# Side-chain swaps in a minibinder against RsfS

The target is ribosomal silencing factor RsfS from Mycoplasmatota.

Target sequence: MKKIEVVVEALESVNLSDIEIYDMREKSPFFDYLVISSATSDRQLQAAISHITDDLAKHNFPHPRVEGKNSNSWVLIDTKDIVVNVFTKEEREYYDLEKMLVEIRKVEMNEIK

Starting binder sequence: MTDKERVLEALEKAEEAYNKLKEQPGVSWKKGFLLPIMVPVLYEIFKKAEKREDEGELTEEQEEALEVAEKTLADIANQ

This is the structural model for those sequences.
Amino acid sequence: MKKIEVVVEALESVNLSDIEIYDMREKSPFFDYLVISSATSDRQLQAAISHITDDLAKHNFPHPRVEGKNSNSWVLIDTKDIVVNVFTKEEREYYDLEKMLVEIRKVEMNEIK
Amino acid sequence: MTDKERVLEALEKAEEAYNKLKEQPGVSWKKGFLLPIMVPVLYEIFKKAEKREDEGELTEEQEEALEVAEKTLADIANQ
């Protein structure tokens, strides 16, 4: 199972919404995919961390580095080639990364599943 | 200042900020994420605008993207 499939399924299993994936391959030397998603509560933010971590381990992928673990608004889960951002809706709107990424290709879900 | 010059200025600021961050790592994880992605994002906007026949004017969507990038760079500078 591809790592991006594991990550997306984990986010869906905790009912995170508005999952968008950006193709950074050949644009960034640091990682391949940027994932942006929304949570409605701190509980969902923490659930996303634990579900991604657990599902990666089940598929023999390395443990991710997590930033913003004590945040109630934005956590970043760094799996090296995939960087996952989980925001509250308000924090997502403030940074507005999707708008900035206008010229970066958005990956369609059918490319993953 | 032209739209293309404005994009180039933002790109130069992002590259400079990223190079300074590499010299003093560990200040903020948000900077460590935002700066590296802003460089390729702004470069793609510049590249696409340069190819347009309207002398490199930004589309409405590209203008909005540039505004987000400029806001983020200002936020990073002010900490």
């Amino acid at each position: 199972m591809k790592k991006i499939e594991v990550v997306v399924e984990a986010l869906e299993s905790v009912n995170l919404s508005d999952i968008e994936i950006y193709d950074m391959r050949e644009k960034s030397p640091f990682f391949d995919y940027l994932v942006i998603s929304s949570a409605t509560s701190d509980r969902q933010l923490q659930a996303a961390i634990s579900h991604i971590t657990d599902d990666l381990a089940k598929h023999n992928f390395p443990h991710p580095r997590v930033e913003g673990k004590n945040s109630n608004s934005w956590v970043l889960i760094d799996t090296k080639d995939i960087v996952v951002n989980v925001f509250t809706k308000e924090e997502r709107e403030y940074y507005d990364l999707e708008k900035m990424l206008v010229e970066i290709r958005k990956v369609e879900m059918n490319e993953i599943k | 200042m032209t739209d293309k010059e404005r994009v180039l200025e933002a790109l130069e600021k992002a590259e400079e900020a990223y190079n300074k961050l590499k010299e003093q790592p560990g200040v903020s994880w948000k900077k460590g994420f935002l700066l590296p992605i802003m460089v390729p994002v702004l470069y793609e906007i510049f590249k696409k605008a340069e190819k347009r026949e309207d002398e490199g004017e930004l589309t409405e969507e590209q203008e909005e993207a540039l505004e987000v990038a400029e806001k983020t760079l200002a936020d990073i500078a002010n900490q």

All structures and binding effects described here come from computation, and none has been measured.

## W29R

Binder W29, in helix 2, rests against target E67, G68, W74 and L76. Swapping it for arginine is predicted to diminish binding. R29 only grazes E67, and binder F33 loses several contacts. The flat indole probably covers this patch better than a flexible, charged chain does in this design. The starting binder remains the template for further swaps.

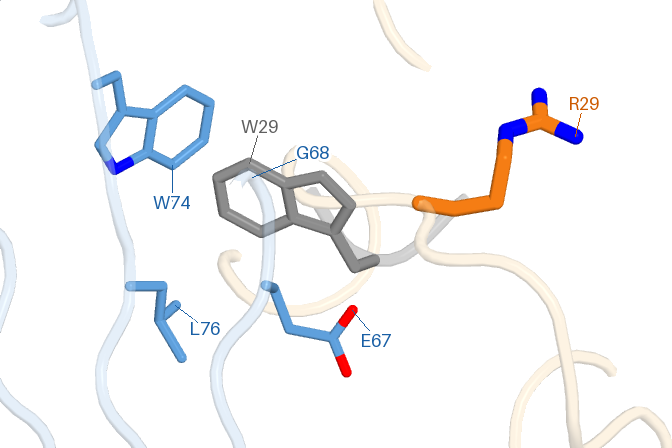
W29R beside target E67, G68, W74 and L76, with the old side chain gray, the new one orange and target residues blue. In every panel, a dashed line is a polar contact in that particular model; some don't hold up in repeat predictions, and the text doesn't count them.

## I45T

Further along helix 2, binder I45 contacts target V102. With threonine here, predicted binding is sharply reduced. The model cannot place the binder reliably, so the new contacts are unknown. A smaller, polar side chain may be a poor partner for the nonpolar valine.

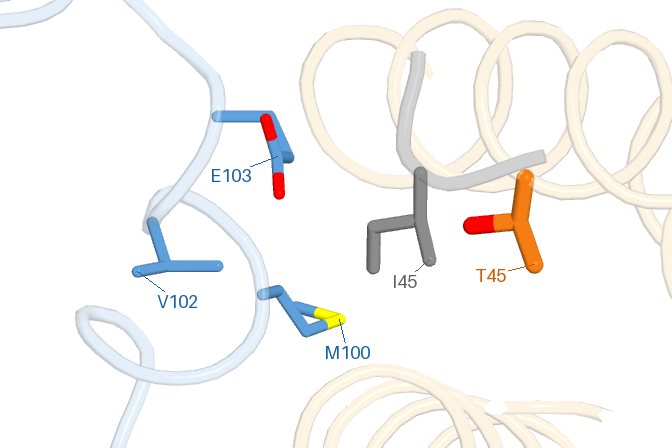
I45T with target M100, V102 and E103.

## L34V

Binder L34, in helix 2, lies against target W74 and Y95. The valine design is far less likely to bind, by the model. V34 keeps no consistent contact with the target, and neighboring contacts rearrange. Valine is probably too short to reach the two rings, and its beta branch is less suited to a helix.

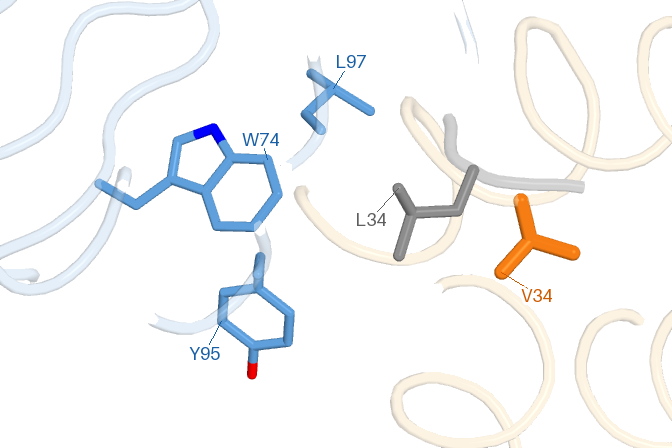
Binder L34V with target W74, Y95 and L97.

## M38I

Binder M38, in helix 2, touches target M100. Isoleucine leaves predicted binding essentially unchanged. I38 still meets M100, although binder I45 loses target V102. Either hydrophobic side chain seems adequate, and the template keeps methionine.

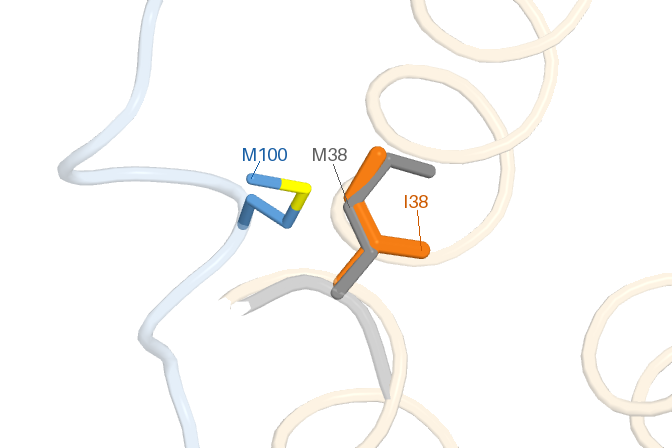
M38I next to target M100.

## K48I

Binder K48, in helix 2, lies against target E103 and forms a salt bridge with it. The swap to isoleucine is predicted to diminish binding greatly. No dependable binding arrangement emerges. Isoleucine cannot pair with a carboxylate, so loss of the salt bridge is a plausible cause.

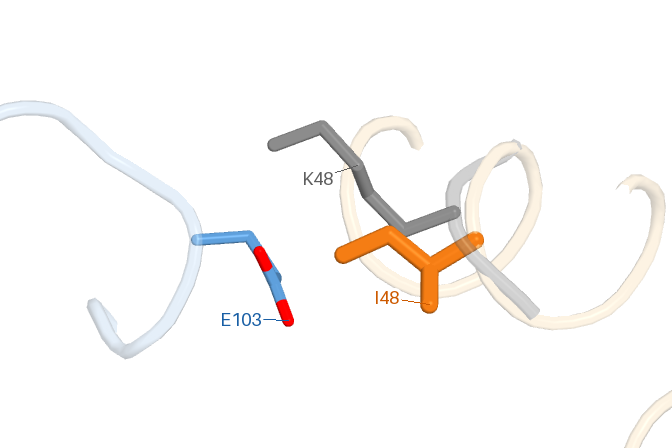
K48I near target E103, with the variant laid onto the earlier design's pose.

## E64R

In helix 3, binder E64 contacts target K99. Reversing the charge with arginine makes little difference to predicted binding. R64 also lies against K99, which suggests that this contact depends little on charge. The swap is not carried forward.

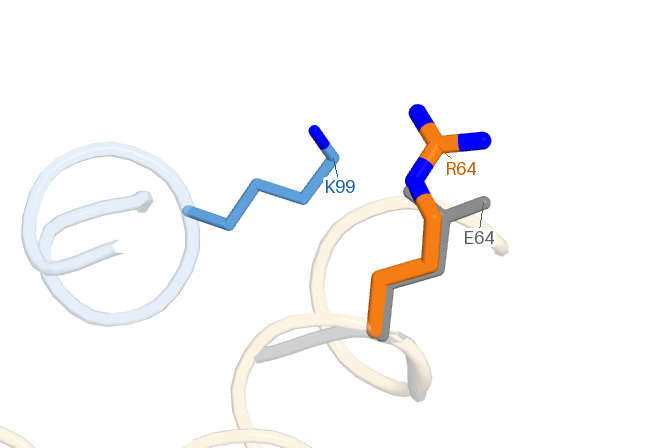
E64R beside target K99.

## F33G

Binder F33, in helix 2, sits among target L34, W74, L76, V83, N85 and L97. With glycine, the design is predicted to bind much more weakly. Only a faint contact with L76 remains at this position. Removing the ring probably empties a largely hydrophobic pocket, and glycine may also loosen the helix.

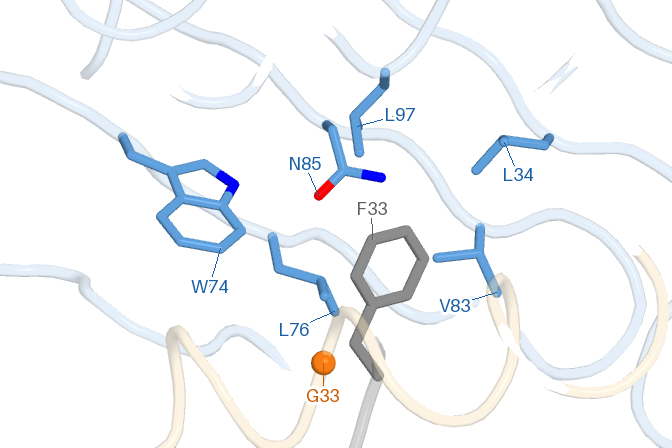
F33G with target L34, W74, L76, V83, N85 and L97.

## P36A

Binder P36 lies within helix 2 and touches target F30. Alanine is predicted to boost binding. A36 keeps the F30 contact, while binder I37 gains target L97 and M100, and binder P40 gains target M24. Binder M38 loses M100. Unlike proline, alanine can donate a backbone hydrogen bond, which may let the helix settle better against the target. The P36A design becomes the template.

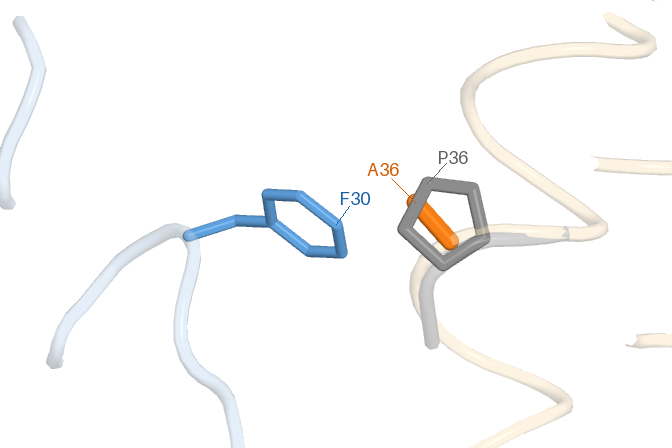
P36A beside target F30.

## V68I

Binder V68, in helix 3, contacts target D96, K99 and M100. Predicted binding is about the same with isoleucine. I68 meets the same three residues, so the extra carbon appears to fit without adding much. The template retains valine.

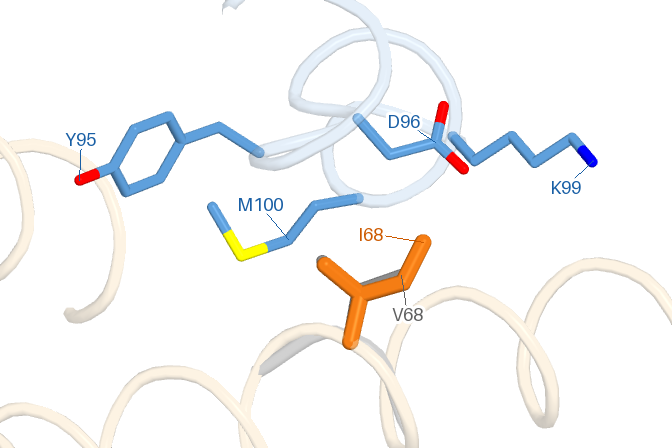
V68I with target Y95, D96, K99 and M100.

## P40I

In the template, binder P40 in helix 2 touches target M24, K27 and S28. The isoleucine design is about as likely to bind, by the model. I40 keeps all three partners, while gains and losses elsewhere may cancel. Removing a helical proline does not always help, and P40 stays.

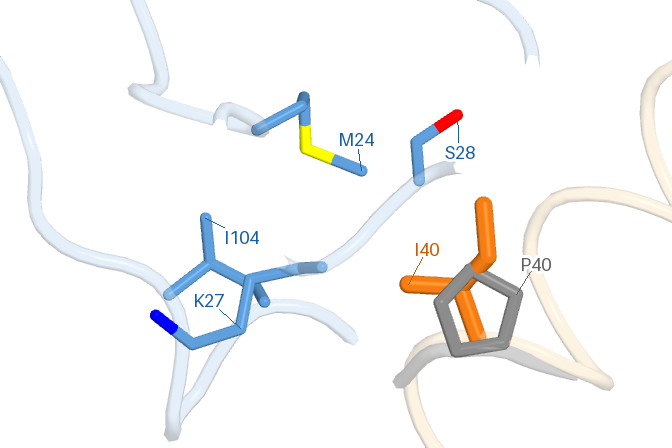
P40I with target M24, K27, S28 and I104.

## I37T

Binder I37, in helix 2, now contacts target F31, L34, L97 and M100. Threonine leaves predicted binding roughly level. T37 makes only light contact with target F31, L34, M100 and L101. The contacts do not explain why looser packing costs so little. Isoleucine stays in the template.

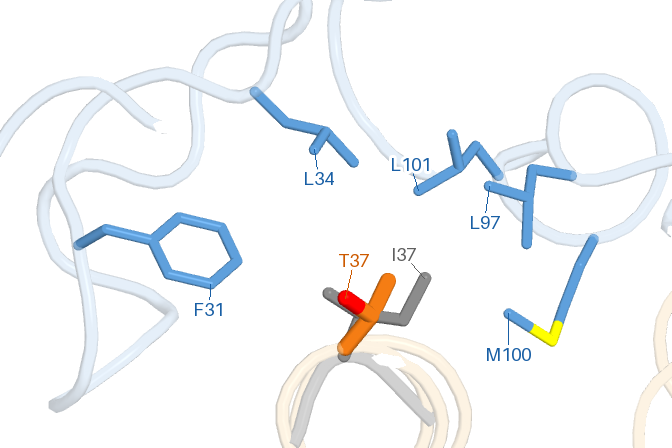
I37T among target F31, L34, L97, M100 and L101.

## I37W

The same binder isoleucine, against target F31, L34, L97 and M100, is swapped for tryptophan. Predicted binding is greatly reduced. W37 reaches target L101 but loses target L34, and binder P40 loses target M24. Since the smaller threonine is tolerated, the likely problem is excess bulk that disturbs how the helix sits.

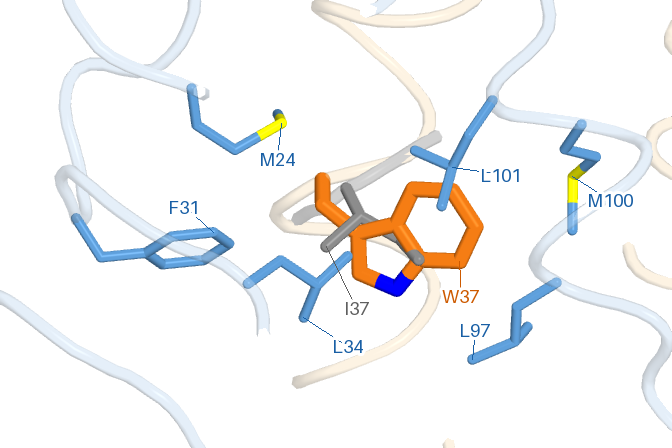
I37W with target M24, F31, L34, L97, M100 and L101.

## T72L

Binder T72, in helix 3, has no persistent contact with the target. Leucine brings no clear change in predicted binding. L72 does reach target Y95 and M100, showing that added hydrophobic contact need not bring a predicted gain. The swap is not kept.

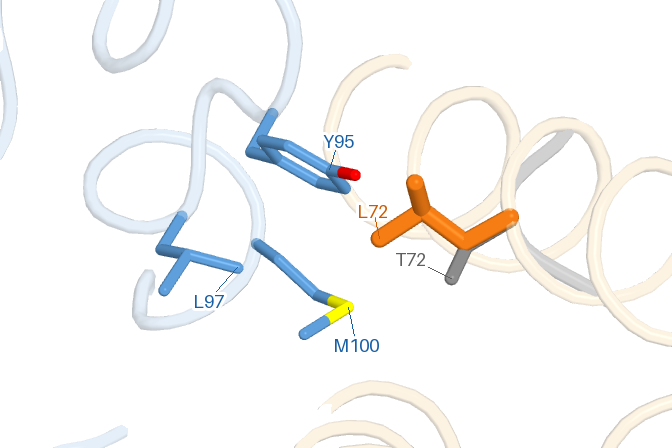
T72L near target Y95, L97 and M100.

## E61D

Binder E61, in helix 3, touches target V102 in the template. With aspartate, the design is predicted to bind about as tightly. D61 preserves both the charge and the contact, so side-chain length seems to matter little. E61 is retained.

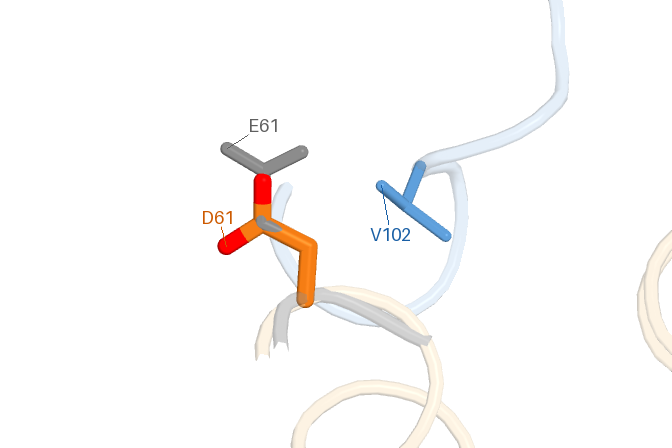
E61D beside target V102.

## A65L

Binder A65, in helix 3, sits against target M100 and V102. The leucine design is much less likely to bind, by the model. L65 contacts only M100, and the binder shifts position. Binder L11 and E15 now meet target F30, while binder W29 loses target G68 and W74. Leucine is probably too large for this close approach and displaces the binder.

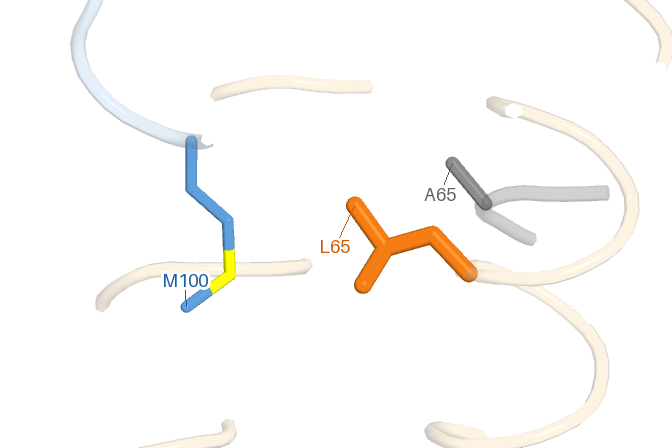
A65L near target M100, with the old binder laid onto the new pose.

## V41A

Binder V41, in helix 2, contacts target M100 and I104. With alanine, predicted binding is improved. A41 touches only M100, but binder M38 regains M100 and binder I45 adds target E103. The smaller side chain, which also favors a helix, may let its neighbors fit more closely. The template now carries P36A/V41A.

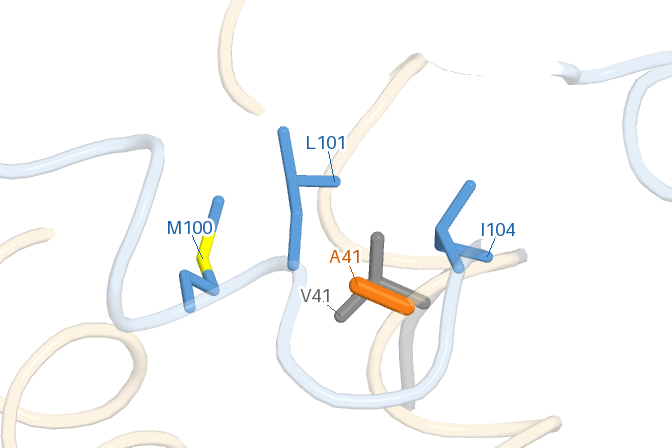
V41A with target M100, L101 and I104.

## W29R in the P36A/V41A template

Binder W29 still contacts target E67, G68, W74 and L76. On this template, the arginine swap leaves predicted binding about unchanged. R29 lies against target R65, E67 and L76 and forms a salt bridge with target D78, though it is close to the like charge of R65. That bridge, absent in the earlier W29R design, may offset the lost ring. A swap's effect can evidently depend on the rest of the binder. The template keeps W29.

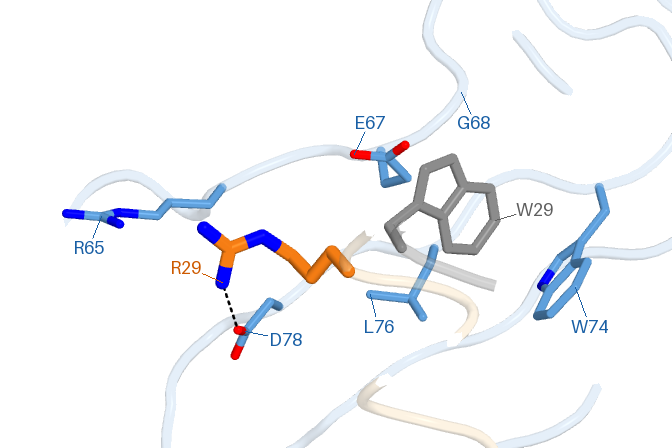
W29R with target R65, E67, G68, W74, L76 and D78.

## The resulting binder

The best design is P36A/V41A. It is predicted to bind more tightly than the starting binder, and its interface is modelled with confidence.

Final binder sequence: MTDKERVLEALEKAEEAYNKLKEQPGVSWKKGFLLAIMVPALYEIFKKAEKREDEGELTEEQEEALEVAEKTLADIANQ

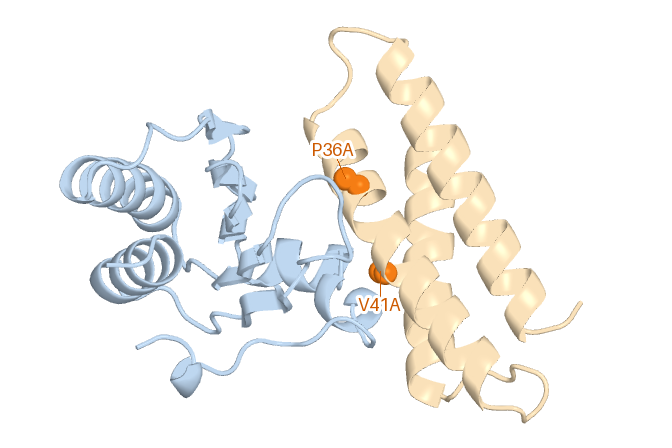
The whole final complex, with the target pale blue, the binder pale orange and the P36A/V41A side chains as orange spheres.

## What this target wants from a binder

The predictions favor a hydrophobic face on binder helix 2, with F33 filling the pocket around target W74, L76 and V83, L34 reaching target W74 and Y95, and I45 meeting target V102. Binder K48 supplies a positive partner for target E103. At binder position 29, tryptophan suits both templates tested, whereas arginine matches it only in P36A/V41A.

Small side chains are favored where the surfaces appear to come close: alanine at binder position 36 beside target F30, and at 41 and 65 beside target M100. Binder positions 38, 40, 61, 64, 68 and 72 accept the swaps tried without a predicted gain, and position 37 accepts threonine.

The predictions argue against shrinking binder F33 or L34, making I45 polar, replacing the charge of K48 with a hydrophobic group, or crowding positions 37 and 65 with bulky side chains.